An aspartate on a loop of the target, a peptidase C39-like domain-containing protein from Aquimarina, offered both its carboxylate and its backbone to a helical minibinder of 75 residues. Nothing described here was made or assayed, and all structures and effects on binding are computed predictions.

Target sequence: MGELTSAKKKSTSVLHIIPEEQIGSNNCWAAALSMALQSYGTFKSEKELDQMFEANDQGLDLFTLHPQISTHFSYINSEYRSLISGNDPKLTFSEIKGHIDSSRPILIGTQNYNGFMAHALLITGYKDDNTVLVIDPWVGVLKEITLEELENYWVETIVFDK

Starting binder sequence: SEEIEKLIEQIKQAYKDQENALEEIQKEKEELGPDPSGKEAKRLLYKVYMAFRNFAVNVLLIIRKIRKVIERLAQ

A model of the two together, with the target as the first chain:
Amino acid sequence: MGELTSAKKKSTSVLHIIPEEQIGSNNCWAAALSMALQSYGTFKSEKELDQMFEANDQGLDLFTLHPQISTHFSYINSEYRSLISGNDPKLTFSEIKGHIDSSRPILIGTQNYNGFMAHALLITGYKDDNTVLVIDPWVGVLKEITLEELENYWVETIVFDK
Amino acid sequence: SEEIEKLIEQIKQAYKDQENALEEIQKEKEELGPDPSGKEAKRLLYKVYMAFRNFAVNVLLIIRKIRKVIERLAQ
């Protein structure tokens, strides 16, 4: 019997996704999707996705991206939520654990994160019941951020079918 | 309070950012001239869409922050 049961139950999990640094300055969406596709065993580069989605290095917002995913990858089902649509885009920590434990990353859109007006991050893990692990395509490395801090920027979500 | 003044300044900044974005779009429209190609027009319209989307998102984030303050004060 533990002395503080909640503190003893903290856990860490991270998906085996190879971090990718974006090449095009507007291509965070493509790098994030490229990394998310790894969880399906699908390997498409940032450049291939930019060409496939006809974004012409101009960027692509997640609302526009979402319906095109199943068009190009018919085996992928995804759900979109956004602050604009009136649905809360944020997931609870428990929901994040559920997606990660099912081997699915979470693609999010942020606003005003690190000086970016609009940016995409990929949640690939969690830690200690309050921390998420994200890959930020701008730098191409796995980073830790508390869920509370992330929620200040979190405005869109694409979740992938389990 | 200091929190409320900070939120008001954030709203003012969101309006300034939107005005600047629309000015940049207007300059680009003028550079294209009166008869842009269909591809040029689509690209410019997407920039208009993104400017309004970014503004709407910024306003909604500020509303979320305001609601959190109201809920805290109601406790």
């Amino acid at each position: 019997m533990g002395e503080l049961t909640s503190a003893k139950k903290k856990s860490t999990s991270v998906l085996h996704i190879i971090p990718e640094e974006q090449i095009g300055s507007n291509n965070c969406w493509a790098a994030a999707l490229s990394m998310a596709l790894q969880s399906y065993g699908t390997f498409k580069s940032e450049k291939e996705l930019d060409q496939m989605f006809e974004a012409n290095d101009q960027g692509l917002d997640l609302f526009t991206l979402h319906p095109q995913i199943s068009t190009h990858f018919s085996y992928i089902n995804s759900e979109y939520r956004s602050l604009i649509s009136g649905n809360d885009p944020k997931l609870t920590f428990s929901e994040i654990k559920g997606h990660i434990d099912s081997s699915r990353p979470i693609l999010i859109g942020t606003q005003n994160y690190n000086g970016f007006m609009a940016h995409a991050l990929l949640i690939t893990g969690y830690k200690d019941d309050n921390t998420v692990l994200v890959i930020d395509p701008w730098v191409g490395v796995l980073k830790e951020i508390t869920l509370e801090e992330l929620e200040n920027y979190w405005v869109e979500t694409i979740v992938f079918d389990k | 309070s200091e929190e409320i003044e900070k939120l008001i300044e954030q709203i003012k900044q969101a309006y300034k950012d939107q005005e600047n974005a629309l000015e940049e779009i207007q300059k680009e429209k003028e550079e294209l001239g009166p008869d842009p190609s269909g591809k040029e027009a689509k690209r410019l319209l997407y920039k208009v869409y993104m400017a309004f989307r970014n503004f709407a998102v910024n306003v909604l984030l500020i509303i979320r922050k305001i609601r959190k303050v109201i809920e805290r004060l109601a406790q």

The binder engaged the target through its second helix. Its Tyr46, Tyr49 and Met50 gathered around that aspartate, Asp61, while its Arg53 paired with target Glu156. Further along, binder Val57, Leu60 and Leu61 covered a hydrophobic patch formed by target Leu83, Ile84 and Val155. Each mutant was compared with the parent sequence, meaning the best design up to that point, and its edits were carried forward only where stated.

A mutant with glycine in place of Lys39 and alanine in place of Arg64 scored below the parent sequence. Lys39 had only grazed target Asn56, but Arg64 had hydrogen-bonded to the backbone of target Glu151 and Trp154. No reliable binding mode emerged. Alanine cannot supply those bonds and glycine tends to destabilize helices, so either edit could have contributed.

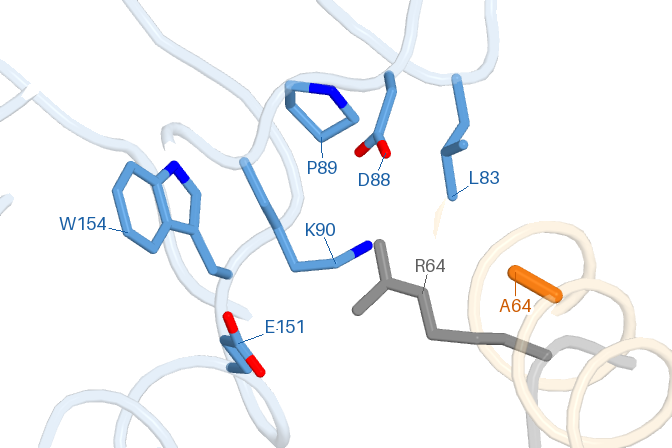
Alanine (orange) in place of binder Arg64 (gray), with target residues including Lys90, Glu151 and Trp154 in blue. Throughout, dashed lines are the polar contacts of just the one model drawn; the description keeps to bonds found in a majority of the models.

Glutamine in place of Lys47, with serine in place of both Asn54 and Asn58, also scored below the parent sequence. Binder Asn54 had rested against target Met117, and Asn58 had touched target Gln111 and hydrogen-bonded to Asn112; Lys47 had made little contact. The mutant could not be placed with confidence, perhaps because serine was too short to reach these partners.

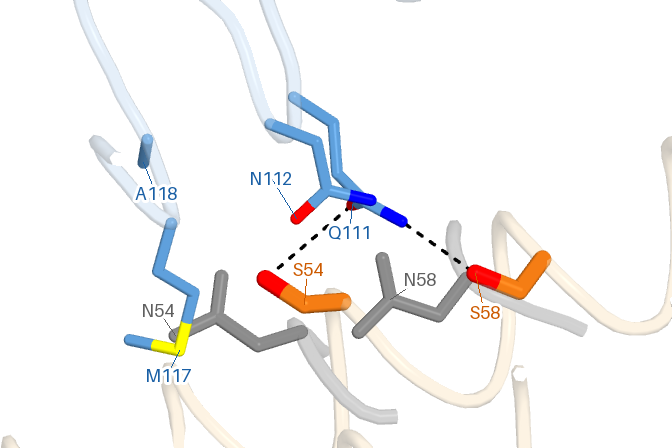
Serine in place of binder Asn54 and Asn58, near target Gln111, Asn112 and Met117.

With leucine in place of Val57 and threonine in place of Asn58, the binder scored far above the parent sequence, and both edits were carried forward. Leucine kept valine's contacts with target Ile84, Gln111 and Val155 and also reached Glu156. Threonine hydrogen-bonded to target Gln111 instead of Asn112, while binder Leu61 exchanged its contact with Gln111 for target Asn152 and Tyr153. Leucine's longer reach and greater helix propensity plausibly helped, although the edits were not separated here.

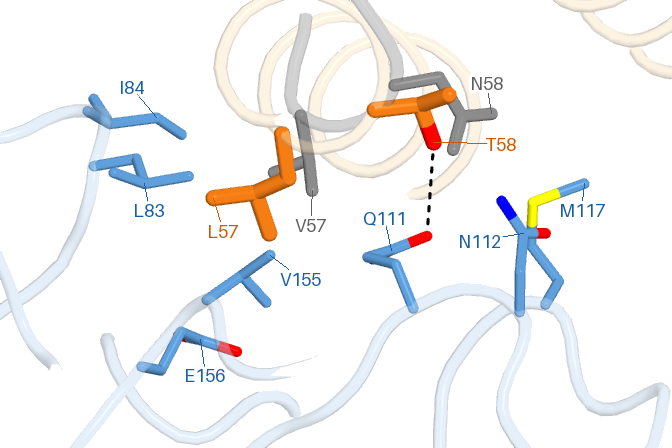
Leucine in place of binder Val57 and threonine in place of Asn58, near target Ile84, Gln111 and Val155.

Leucine in place of Tyr46 and phenylalanine in place of Arg64 scored far below the new parent sequence. Tyr46 had hydrogen-bonded to the side chain and backbone of target Asp61, and Arg64 had by now added a salt bridge with target Asp88 to its backbone bonds. No dependable complex was predicted, possibly because polar anchors had been removed at both ends of the interface.

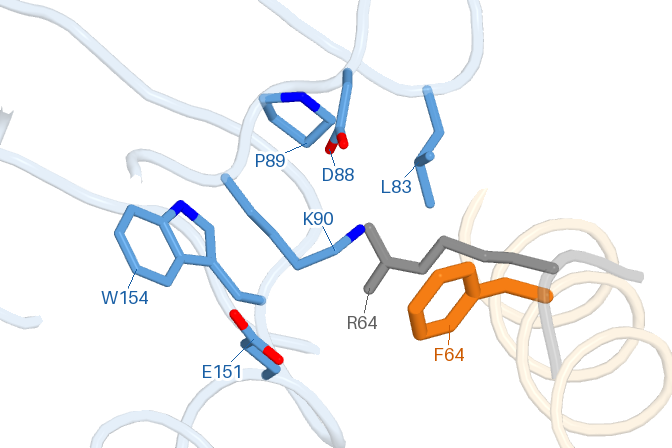
Phenylalanine in place of binder Arg64, near target Asp88, Glu151 and Trp154.

The mutant carrying valine in place of Arg53 and glutamine in place of Arg64 likewise scored far below the parent sequence. Arg53 had bridged target Asp61 and Glu156, hydrogen-bonded to Tyr80 and lain against Phe63 and Ile84. The mutant's position on the target was uncertain, but neither neutral replacement can form a salt bridge, suggesting that lost charge pairing was costly.

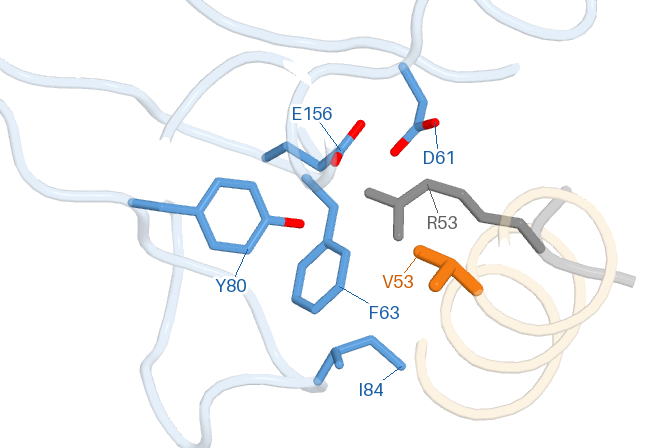
Valine in place of binder Arg53, near target Asp61, Tyr80 and Glu156.

Combining histidine in place of Asn54 with phenylalanine in place of Arg64 gave a mutant that scored far below the parent sequence. Histidine preserved the hydrogen bond to target Gln111 and the contact with Met117. Phenylalanine lost arginine's polar bonds and merely brushed target Lys90, and binder Lys65 lost its bond to the backbone of target Asn152. Position 64 therefore seemed the likelier cause.

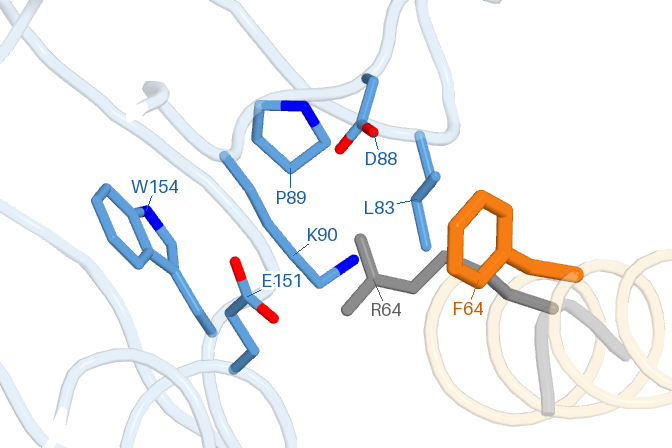
Phenylalanine in place of binder Arg64, beside target Asp88, Pro89 and Lys90.

Glutamine in place of Glu19, aspartate in place of Asn54 and alanine in place of Leu57 together scored far below the parent sequence. Position 19, on the first helix, had no lasting target contact either way. Aspartate lost the hydrogen bond to target Gln111, and alanine reached only Val155. The binder shifted, losing some of its tyrosines' bonds to target Asp61, as might follow from an underfilled center.

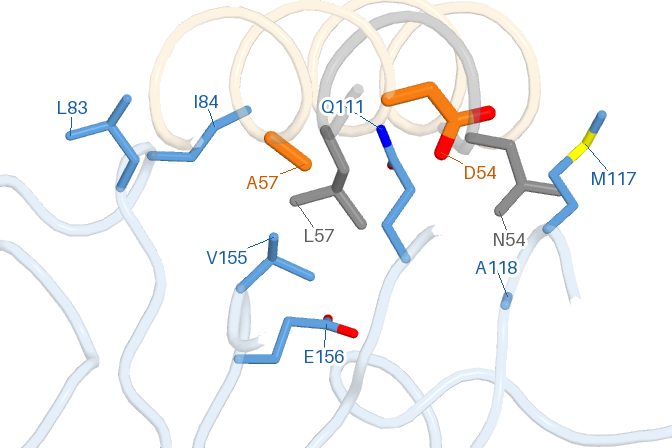
Alanine in place of binder Leu57 and aspartate in place of Asn54, near target Gln111, Met117 and Val155.

A mutant with threonine in place of Asn54 and tyrosine in place of Leu57 scored below the parent sequence. Threonine still touched target Met117 and bonded to Gln111 through its own backbone. Tyrosine gained target Leu83 but left Gln111, and binder Arg53 lost target Phe63 and Tyr80. The large ring may have fitted only at its neighbors' expense.

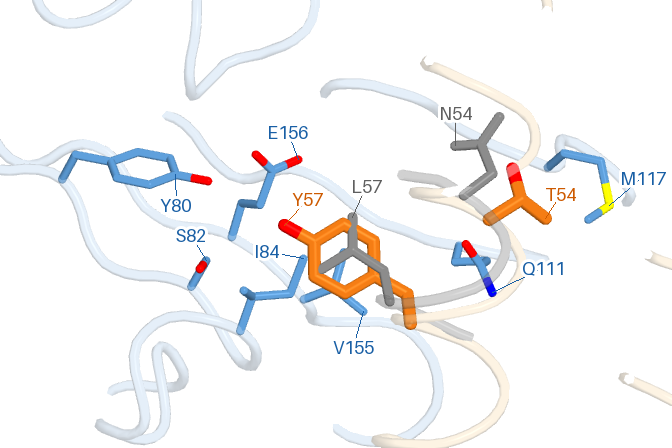
Tyrosine in place of binder Leu57 and threonine in place of Asn54, near target Ile84, Gln111 and Met117.

Isoleucine in place of Leu57 and tyrosine in place of Leu61 scored far below the parent sequence. Leu61 had nestled among target Leu83, Asn152, Tyr153 and Val155, a helical turn from Leu57. With no trustworthy placement for the mutant, a poor fit of the β-branched isoleucine or the bulkier tyrosine remained conjecture.

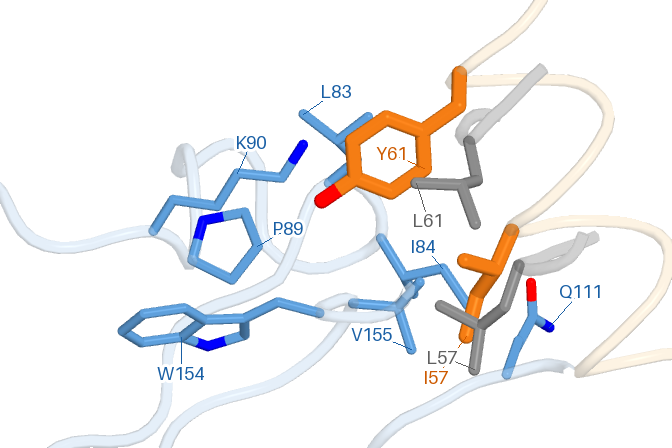
Tyrosine in place of binder Leu61 and isoleucine in place of Leu57, near target Leu83, Ile84 and Val155.

With alanine in place of Arg43 and valine in place of Leu57, the binder scored below the parent sequence. Alanine gave up arginine's contact with target Gln58, and valine no longer reached target Glu156. Binder Arg53 gained a hydrogen bond to target Gln111 but lost its salt bridge with Asp61, so part of the cost may have been indirect.

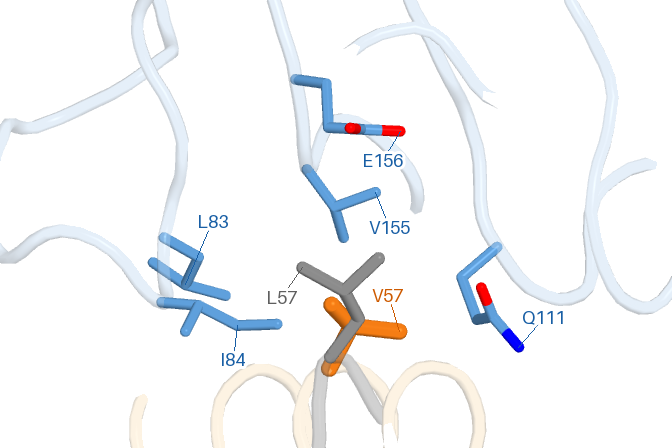
Valine in place of binder Leu57, near target Ile84, Val155 and Glu156.

Glutamine in place of Met50 and lysine in place of Arg53 scored about level with the parent sequence, which was retained. Glutamine only skimmed the target loop where methionine had leaned on Asp61. Lysine lost target Phe63, Tyr80 and Ile84 but kept the salt bridges to Asp61 and Glu156, suggesting that positive charge was the main requirement at position 53.

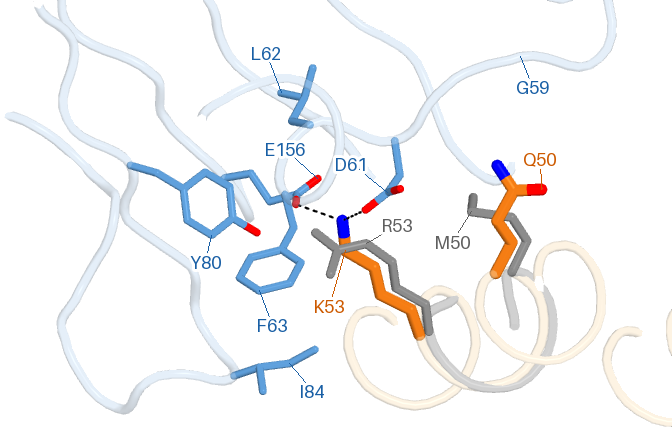
Lysine in place of binder Arg53 and glutamine in place of Met50, near target Gly59, Asp61 and Glu156.

Tryptophan in place of Arg43 and lysine in place of Met50 scored above the parent sequence, and both edits were kept. Where arginine had touched only target Gln58, the broad indole also covered Ala55 and Asn56. Lysine traded methionine's contact with target Asp61 for hydrogen bonds to the backbone of Gln58 and Gly59. Either could have helped, since an exposed loop offers both surface for a ring and carbonyls for an ammonium group.

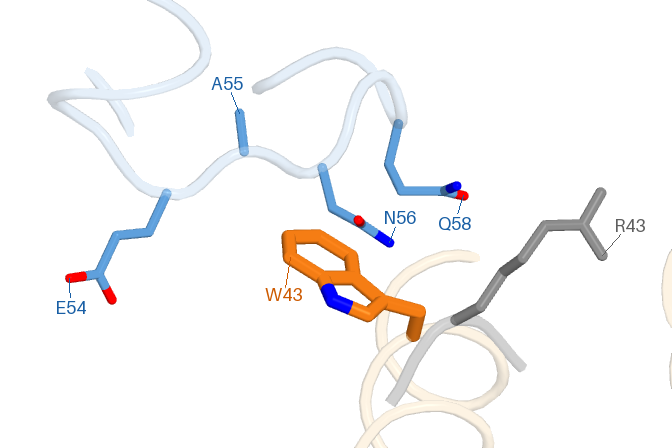
Tryptophan in place of binder Arg43, near target Ala55, Asn56 and Gln58.

The mutant with glutamate in place of Tyr49 and lysine in place of Arg53 scored far below this parent sequence. Glutamate lost tyrosine's hydrogen bond and packing with target Asp61, which would be expected to repel it. Lysine paired with Asp61 but no longer with Glu156, and binder Trp43 slipped off target Ala55 and Asn56. The earlier tolerance of lysine pointed toward position 49, though the background differed.

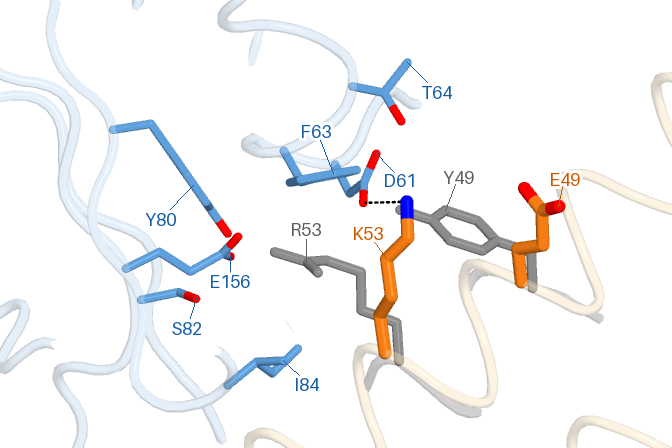
Lysine in place of binder Arg53 and glutamate in place of Tyr49, near target Asp61, Phe63 and Glu156.

Leucine in place of Lys47, paired with asparagine in place of Tyr49, also scored far below the parent sequence. The hydrogen bonds from Lys47 to target Gln58 and from Tyr49 to target Asp61 disappeared, and neither replacement made a persistent contact. Binder Trp43 and Tyr46 lost packing too, suggesting that the contacts along this target loop supported one another.

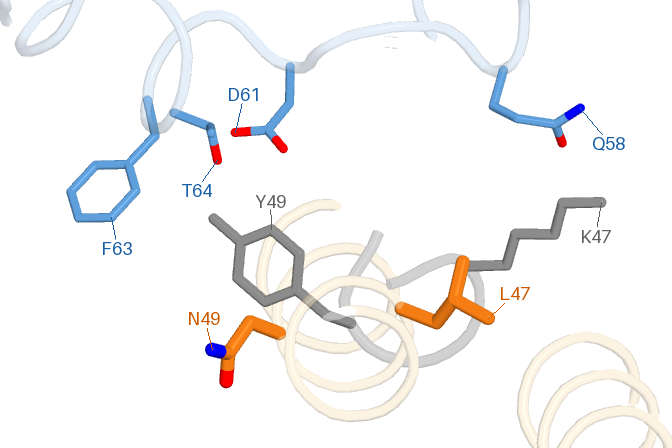
Asparagine in place of binder Tyr49 and leucine in place of Lys47, near target Gln58 and Asp61.

A mutant with alanine in place of Glu9, leucine in place of Lys39 and glutamate in place of Arg64 scored above the parent sequence and succeeded it. Neither Ala9 nor Leu39 steadily touched the target. Glutamate surrendered arginine's backbone bonds and reversed its charge relationships, forming a salt bridge with target Lys90 while lying near the like-charged Asp88. Lys90 may have been the better partner, but the contacts alone did not explain the gain, and the other edits could have stabilized the helices.

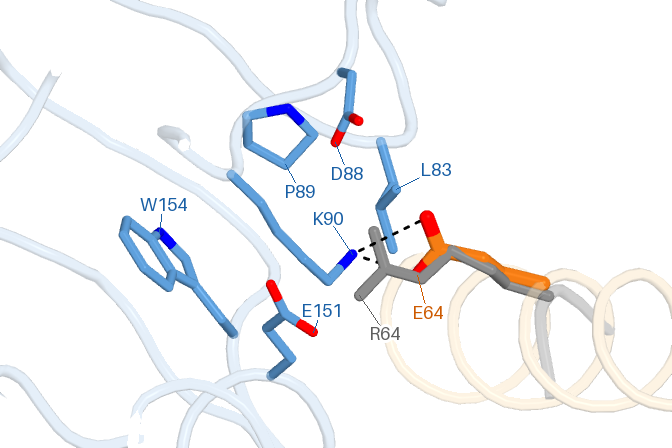
Glutamate in place of binder Arg64, near target Asp88 and Lys90.

Valine in place of Leu57 and arginine in place of Glu64 scored far below the updated parent sequence. Arginine recovered its bonds to target Asp88, Glu151 and Trp154 but forfeited the salt bridge with Lys90. Valine touched the same target residues as leucine, perhaps less snugly, and binder Asn54 lost its hydrogen bond to target Gln111. These changes only partly accounted for so large a drop.

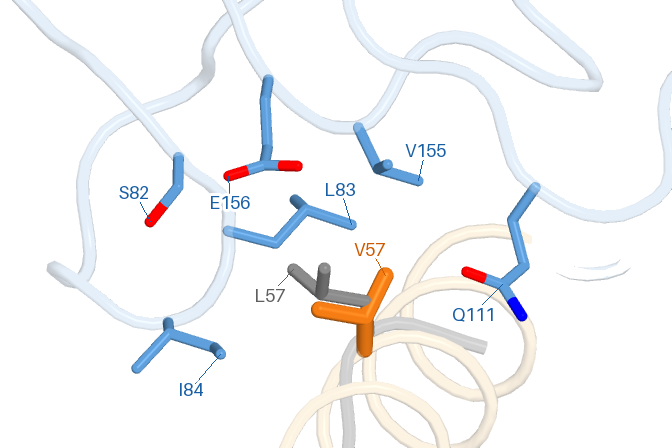
Valine in place of binder Leu57, beside target Ile84, Gln111 and Val155.

With arginine in place of Trp43, alanine in place of Leu57 and arginine in place of Glu64, the binder scored far below the parent sequence. Position 43 lost its hold on the target loop, alanine retained only target Val155, and Arg64 again paired with target Asp88. The binder shifted, as it had in the other alanine mutant at position 57, consistent with a larger side chain there helping to seat the helix.

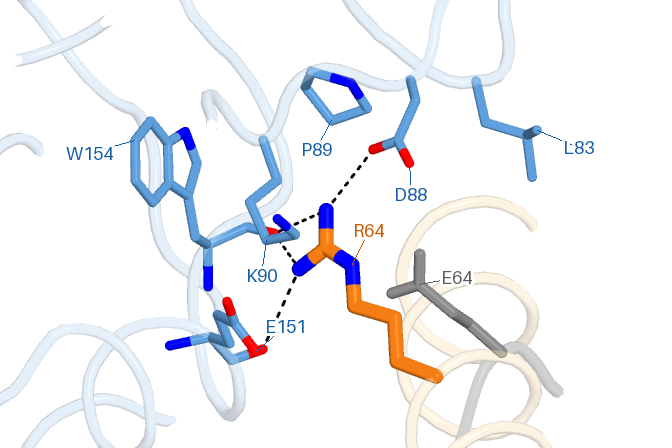
Arginine in place of binder Glu64, near target Asp88, Lys90 and Trp154.

The best design overall carried Ala9, Leu39, Trp43, Lys50, Leu57, Thr58 and Glu64. It scored far above the starting binder, and its interface was predicted with confidence.

Final binder sequence: SEEIEKLIAQIKQAYKDQENALEEIQKEKEELGPDPSGLEAKWLLYKVYKAFRNFALTVLLIIEKIRKVIERLAQ

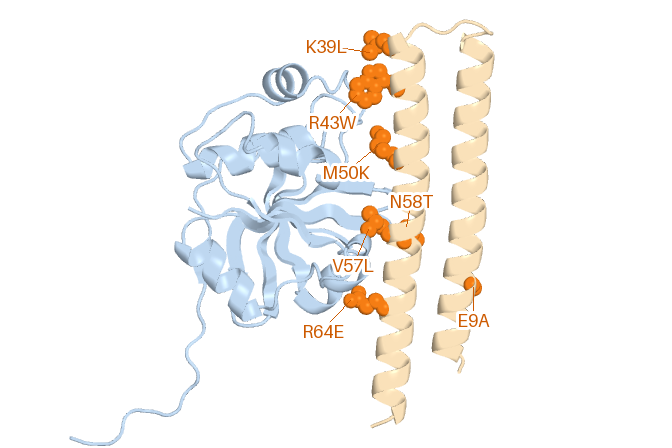
The whole final complex, with the target in pale blue, the binder in pale orange and side chains that differ from the start as orange spheres.

The predictions favored a helix with a hydrophobic center between polar anchors. Along the target loop bearing Asp61, they favored a broad aromatic at binder position 43, tyrosines at 46 and 49, and lysines donating hydrogen bonds at 47 and 50, with a positive charge at 53 bridging target Asp61 and Glu156. Binder leucines at 57, 60 and 61 covered target Leu83, Ile84 and Val155, although position 60 was never varied, and the compact polar Asn54 and Thr58 bonded to target Gln111. Binder position 64 did best when charged, particularly as a glutamate facing target Lys90.

Because edits always came in combination, individual preferences remained inferences. Within that limit, the predictions argued against smaller, β-branched or aromatic side chains at binder position 57, a ring at 61, neutral residues at 53 or 64, and removal of the tyrosines that held target Asp61.